Client: The target is the YdhG-like domain-containing protein from Acetobacterium bakii.

Target sequence: MDKKAIKFESIDEYINQFPNEIQEKLTQLRETIQSAAPQAQEKISYQMPTFYFHGNLVHFAAYKNHIGFYPTPAGIEKFHKQLTAYKHAKGSIQFPMDEPLPLDLIAEMVRARIVENERKASYKKNKE

Starting minibinder: QNYDELIQEEVGRLVPLGPEYAKSEEKFEEYKKMVKALIERIKKGKKKDQDGIDLLEAALKETERDLKNQ

In silico complex, binder last:
């Protein structure tokens, strides 16, 4: 996270603030999410890259020694066995900056978030 | 004033500060107070921002873990 923490207007703008090595890793993550969620909109929420499809899907951010990935608590609960190698909390996962990203796992988590958001959107529509 | 925009800005500012506040029990208690206060503001708002609450709770847990693992 940039210590200046000024409002970013796009994921491009967010990524551009980092050194090339970090930009490459963030771009790899962004492209994996795009492939898993081709209908999702990119935006900035909470000063972080965010993908949106019937609600926020995932957020991510770069820190000094890791990338923070935030697929919501529901997005993590289903994958707790696959996440034993990573520091994580109820709604967050830390991917070490000096290791390859688990792109297949990330894609699986994004797809699960799509299903959950579609389910919630269908329920909300019926209540209106 | 845009309440949702202000909340998102405060969440975005506070979440990445965890590592700085994991350096001592005193700093962690300061962080915990700020995080819990923001969560309460979100809960009192008309539009419950569960995503913001989830981010703040994760940051608090990560910071607590970092403090204990020093």
């Amino acid at each position: 996270m940039d210590k200046k923490a000024i409002k970013f207007e796009s994921i491009d703008e967010y990524i551009n603030q980092f050194p090339n090595e970090i930009q490459e890793k963030l771009t790899q993550l962004r492209e994996t999410i795009q492939s898993a969620a081709p209908q999702a909109q990119e935006k900035i929420s909470y000063q972080m890259p965010t993908f949106y499809f019937h609600g926020n899907l995932v957020h991510f951010a770069a820190y000094k020694n890791h990338i923070g990935f935030y697929p919501t608590p529901a997005g993590i609960e289903k994958f707790h066995k696959q996440l034993t190698a990573y520091k994580h909390a109820k709604g967050s996962i830390q991917f070490p900056m000096d290791e390859p990203l688990p792109l297949d796992l990330i894609a699986e988590m994004v797809r699960a978030r799509i299903v959950e958001n579609e389910r919630k959107a269908s329920y909300k529509k019926n209540k209106e | 004033q845009n309440y949702d925009e202000l909340i998102q800005e405060e969440v975005g500012r506070l979440v990445p500060l965890g590592p700085e506040y994991a350096k001592s029990e005193e700093k962690f208690e300061e962080y915990k107070k700020m995080v819990k206060a923001l969560i309460e503001r979100i809960k009192k708002g008309k539009k419950k921002d569960q995503d913001g609450i989830d981010l703040l709770e994760a940051a608090l847990k990560e910071t607590e873990r970092d403090l204990k693992n020093q």

Consultant: All structures and outcomes here are computed predictions, plausible but not verified by measurement.

Client: Binder loop residue D49 rests against target Y46 and hydrogen-bonds to it. Is D49W predicted to improve on the starting design?

Consultant: No, it is a large step backward. The mutant cannot be placed reliably on the target. Losing the hydrogen bond and crowding the loop may both contribute.

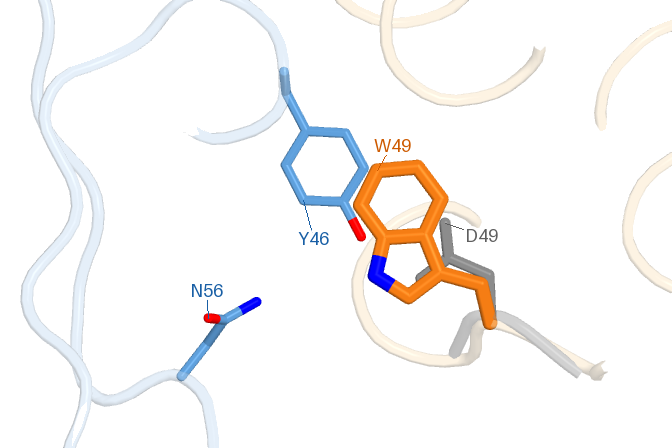
D49W is overlaid on the parent's pose, with the old side chain gray, the new one orange, and target Y46 and N56 blue. In every panel, a dashed line is a polar contact in that particular model; some don't hold up in repeat predictions, and the text doesn't count them.

Client: In helix 1, Q8 lies against target Y46, while V15 grazes target Y63 and Y70. Does Q8W with V15I improve or worsen predicted binding?

Consultant: It worsens it greatly, leaving no dependable binding arrangement. Added bulk may be responsible, but neither mutation can be singled out.

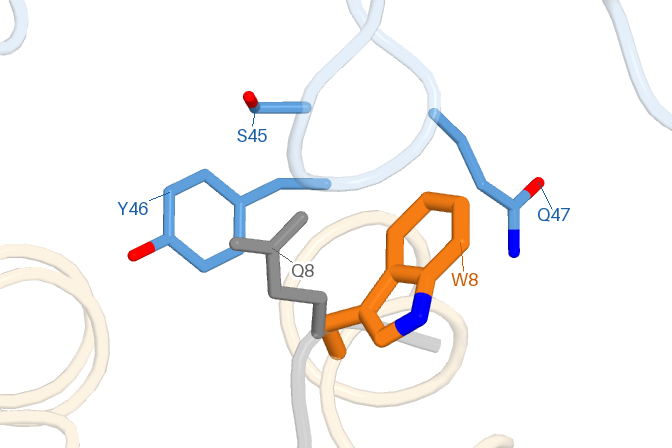
Q8W is shown with target S45, Y46 and Q47.

Client: G12, in helix 1, just reaches target Y46 and Q47. Is G12Y expected to outperform the parent?

Consultant: No, it underperforms badly, with no convincing placement. Glycine probably lets the helix approach where a ring cannot fit.

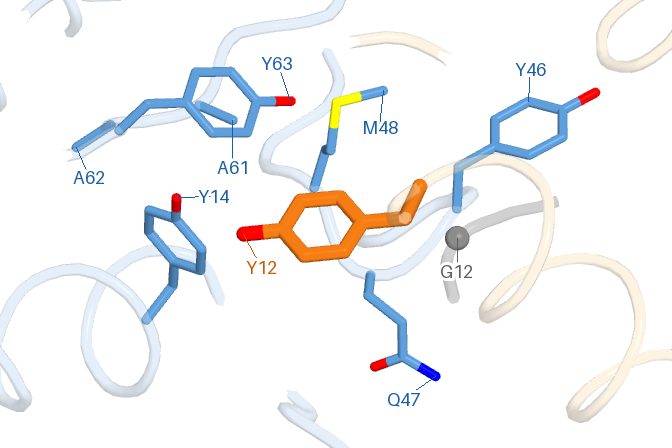
G12Y is shown with target residues including Y46, Q47, M48 and Y63.

Client: N69, near the end of helix 3, has no lasting target contact. Does N69E make the modelled binder less effective?

Consultant: No, more effective, and this mutant becomes the parent. E69 forms a salt bridge with target K87, so complementary charge likely explains the gain.

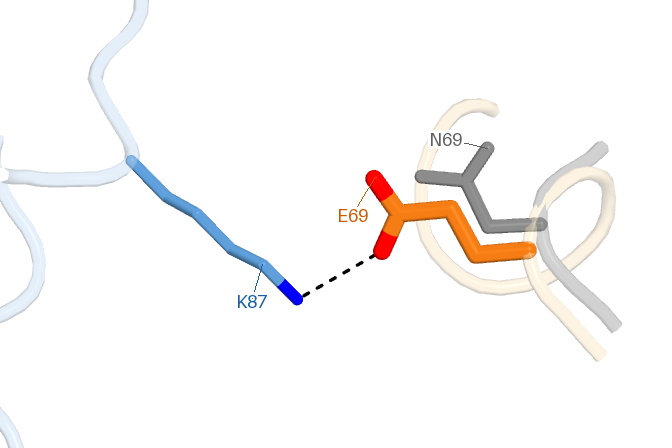
N69E is shown with target K87.

Client: V11, in helix 1, sits against target Y46. Is V11L a predicted improvement?

Consultant: No, a step backward. L11 still meets Y46, so the contacts leave the loss unexplained. Leucine may simply fit less neatly.

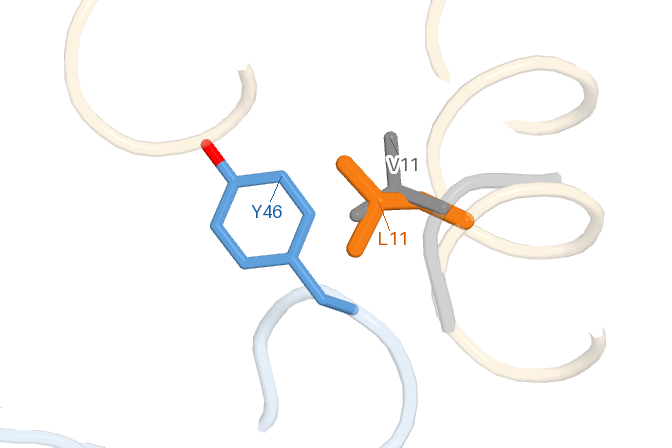
V11L is shown with target Y46.

Client: In helix 3, E62 hydrogen-bonds to target S92, and D66 brushes target K87. Does E62D with D66E help or hurt predicted binding?

Consultant: It helps, and both are kept. D62 retains the S92 bond, E66 has no steady partner, and binder R65 now leans on K87. The patch may settle better, though neither mutation is isolated.

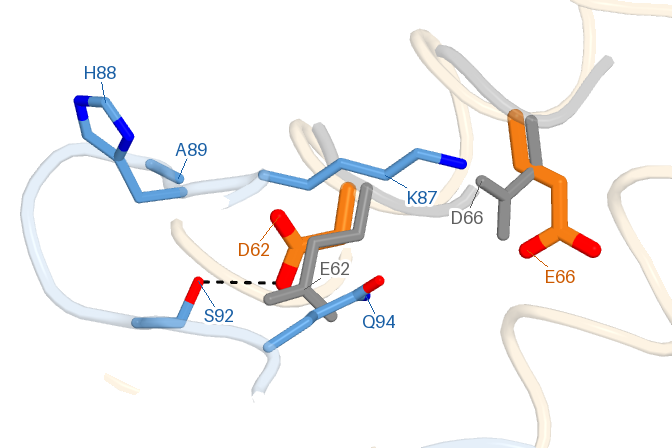
E62D and D66E are shown with target K87, H88, A89, S92 and Q94.

Client: Along that helix, D54 rests on target P73, and K61 skims target A89. Is D54E with K61A expected to outperform the parent?

Consultant: No, they perform alike, so the parent stays. E54 still meets P73 and A61 still skims A89, suggesting that side-chain length matters little here.

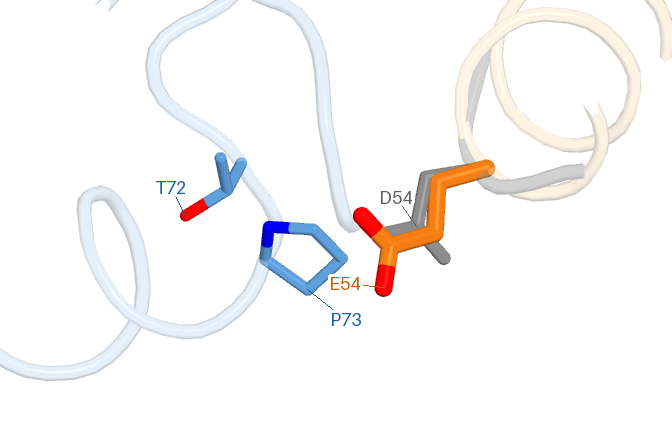
D54E is shown with target T72 and P73.

Client: R65, in helix 3, lies against target K87 and hydrogen-bonds to the backbone of target H88. Does R65M weaken predicted binding?

Consultant: No, it is about equally effective, and R65 stays. M65 only grazes target H88, A89 and Q94, so arginine's contacts appear dispensable.

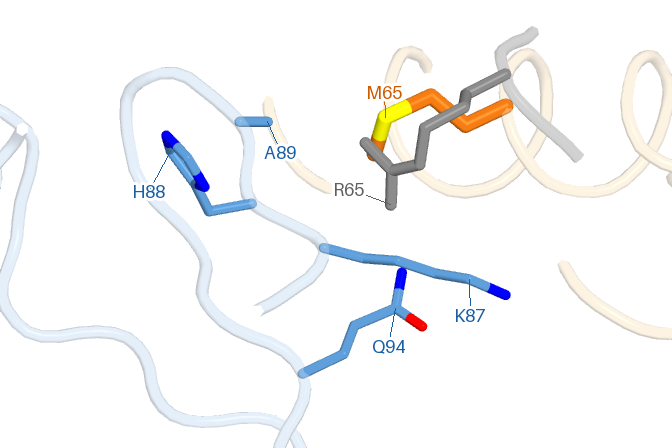
R65M is shown with target K87, H88, A89 and Q94.

Client: Binder R65 contacts target K87 and H88, while binder E69 pairs with K87. Is R65E with E69K predicted to be an improvement?

Consultant: No, a large step backward. E65 loses steady contact, and K69 puts positive charge beside K87. Binder E66 picks up a salt bridge to K87, apparently too little to offset the repulsion and lost contacts.

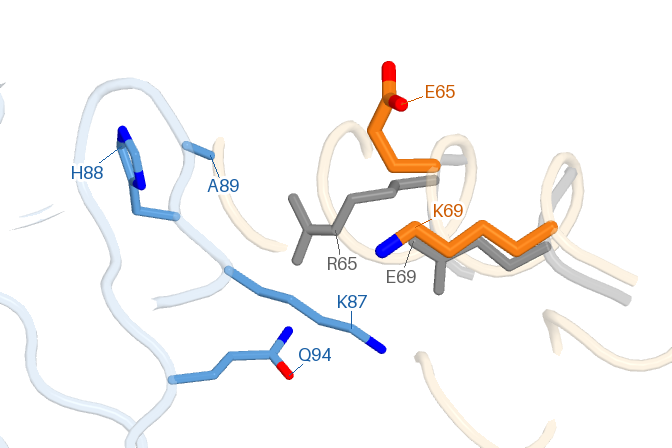
R65E and E69K are shown with target K87, H88, A89 and Q94.

Client: Binder V15 brushes target Y63 and Y70. D51, in helix 3, touches target Y46 and hydrogen-bonds to target N56. Does V15A with D51N improve or worsen computed binding?

Consultant: It worsens it. A15 loses contact, while N51 keeps its partners and adds a hydrogen bond to target H59. Losing valine's bulk or aspartate's charge may outweigh that bond.

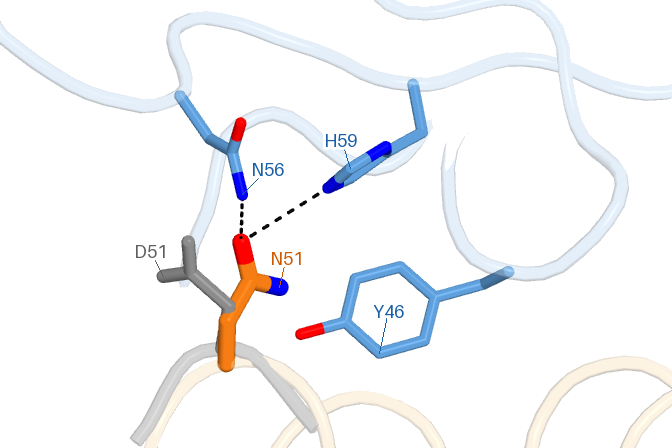
D51N is shown with target Y46, N56 and H59.

Client: Binder Q8 meets target Y46, and L55, in helix 3, nestles among target Y46, M48, H59 and Y70. Is Q8V with L55M expected to outperform the parent?

Consultant: No, it falls far short. Both keep the same partners, so the contacts don't explain it. Flexible methionine may fill the pocket less well, or valine may strain the helix.

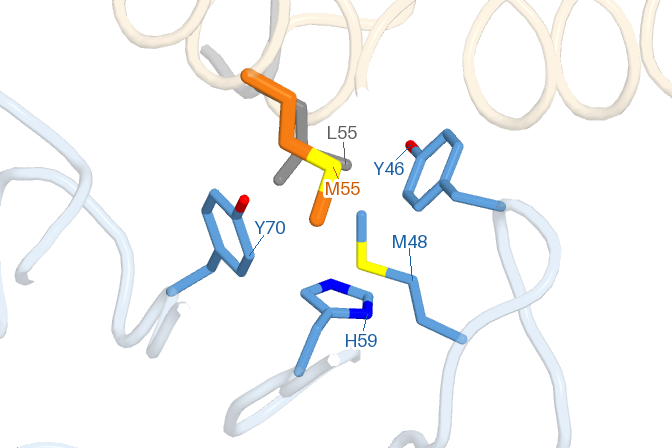
L55M is shown with target Y46, M48, H59 and Y70.

Client: Binder D62 hydrogen-bonds to target S92, and R65 engages target K87 and H88. Does D62T with R65L make the modelled binder less effective?

Consultant: Yes, far less. T62 keeps the bond and meets target Q94, while L65 hardly reaches H88. Since R65M is tolerated, the lost charge at 62 or leucine's shape may be responsible.

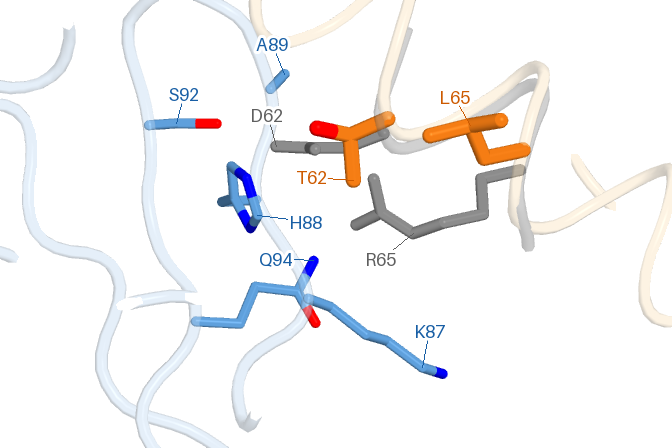
D62T and R65L are shown with target K87, H88, A89, S92 and Q94.

Client: P16, in helix 1, only grazes target Y63 in this parent, as binder K61 does target A89. Is P16L with K61A a predicted improvement?

Consultant: Yes, and both carry forward. L16 packs against Y63, while A61 remains marginal. Backbone hydrogen bonds appear between binder E9 and target Q47, and between binder V15 and Y63. Leucine plausibly improves packing and helix geometry, though its effect is not isolated.

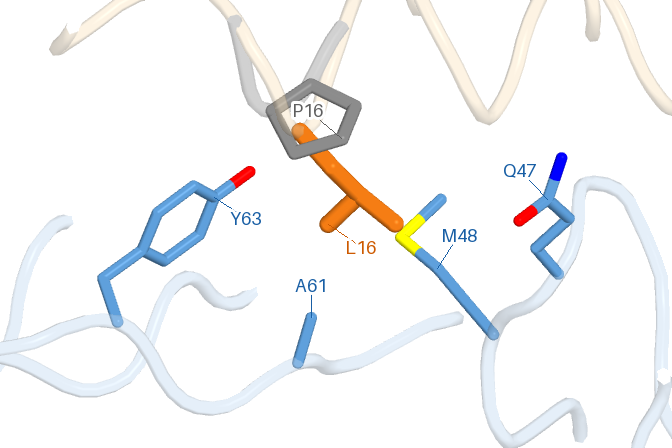
P16L is shown with target Q47, M48, A61 and Y63.

Client: In helix 1, E5 forms a salt bridge with target K7, and Q8 touches target Y46. Does E5Q with Q8L help or hurt predicted binding?

Consultant: Neither; it looks neutral, and the parent stays. Q5 loses the bridge, while L8 still meets Y46. The bridge may be minor, or the effects may cancel.

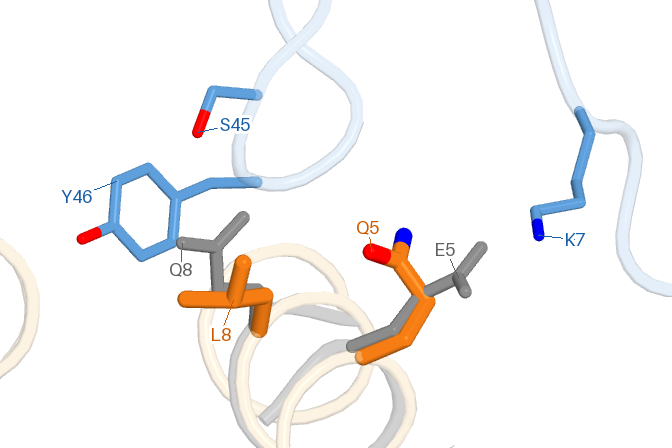
E5Q and Q8L are shown with target K7, S45 and Y46.

Client: E9, in helix 1, has a salt bridge to target K7 and a backbone hydrogen bond to target Q47. Binder D62 bonds to target S92. Is E9D with D62L expected to outperform the parent?

Consultant: No, it underperforms. D9 keeps the bridge but merely rests on Q47, and L62 trades the S92 bond for packing against target H88, A89 and Q94. Either lost hydrogen bond could matter.

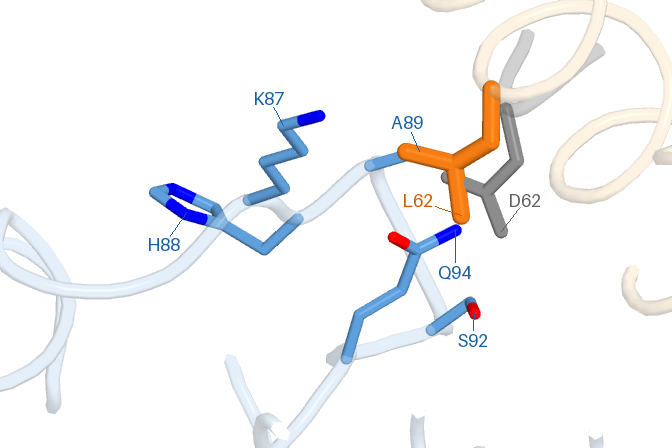
D62L is shown with target K87, H88, A89, S92 and Q94.

Client: Binder Q8 lies against target Y46, and A58, in helix 3, against target G91. Does Q8R with A58Y weaken predicted binding?

Consultant: No, it is about as effective, so the parent stays. R8 still meets Y46, and Y58 spreads over target P73, K90, G91 and S92. Losses elsewhere may offset this: binder V15 gives up its bond to target Y63, and binder D51 and D54 stop packing against Y46 and P73, respectively.

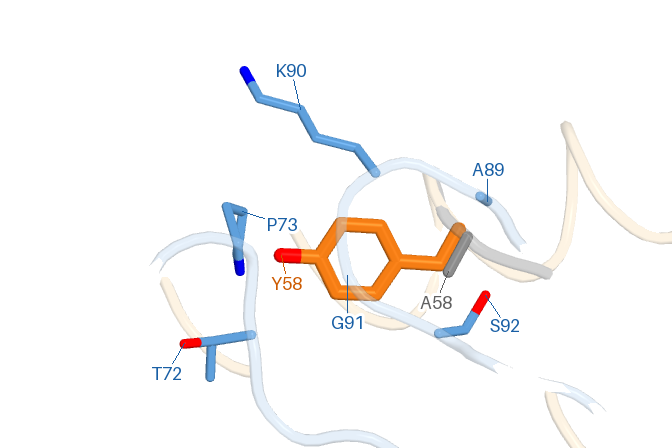
A58Y is shown with target residues including P73, K90, G91 and S92.

Client: Which design is best overall?

Consultant: The one carrying P16L, K61A, E62D, D66E and N69E. It is predicted to bind far better than the start, with a confidently modelled interface.

Final sequence: QNYDELIQEEVGRLVLLGPEYAKSEEKFEEYKKMVKALIERIKKGKKKDQDGIDLLEAALADTERELKEQ

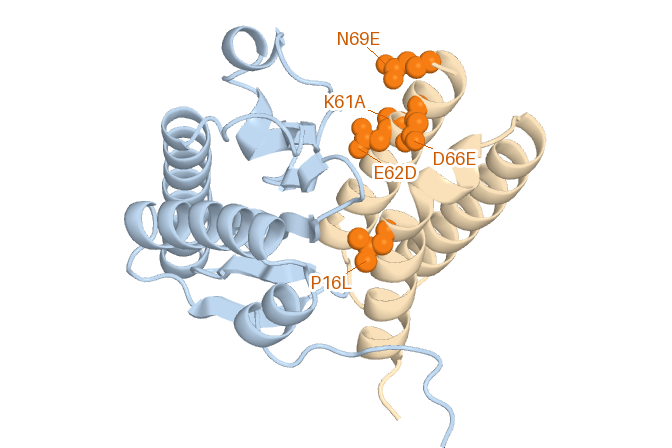
The final complex shows the target in pale blue, the binder in pale orange, and side chains changed from the start as orange spheres.

Client: What does this target want from a binder?

Consultant: The predictions favor a close fit around target Y46, supplied by binder V11, D49, D51, G52 and L55, with tiny glycine at 12. Keep leucine at 55, where it also reaches target M48, H59 and Y70, and nonpolar V15 and L16 beside target Y63. They also favor a short acid at binder 62 for target S92, and glutamates at binder 9 and 69 for target K7 and K87. The evidence is most direct at 11, 12, 49 and 69, where mutations occur alone.

Binder positions 5, 8, 54, 58, 61 and 65 appear to accept some substitutions. The predictions argue against bulky rings at 12 or 49, leucine at 11, positive charge at 69, and extra contacts that displace existing ones.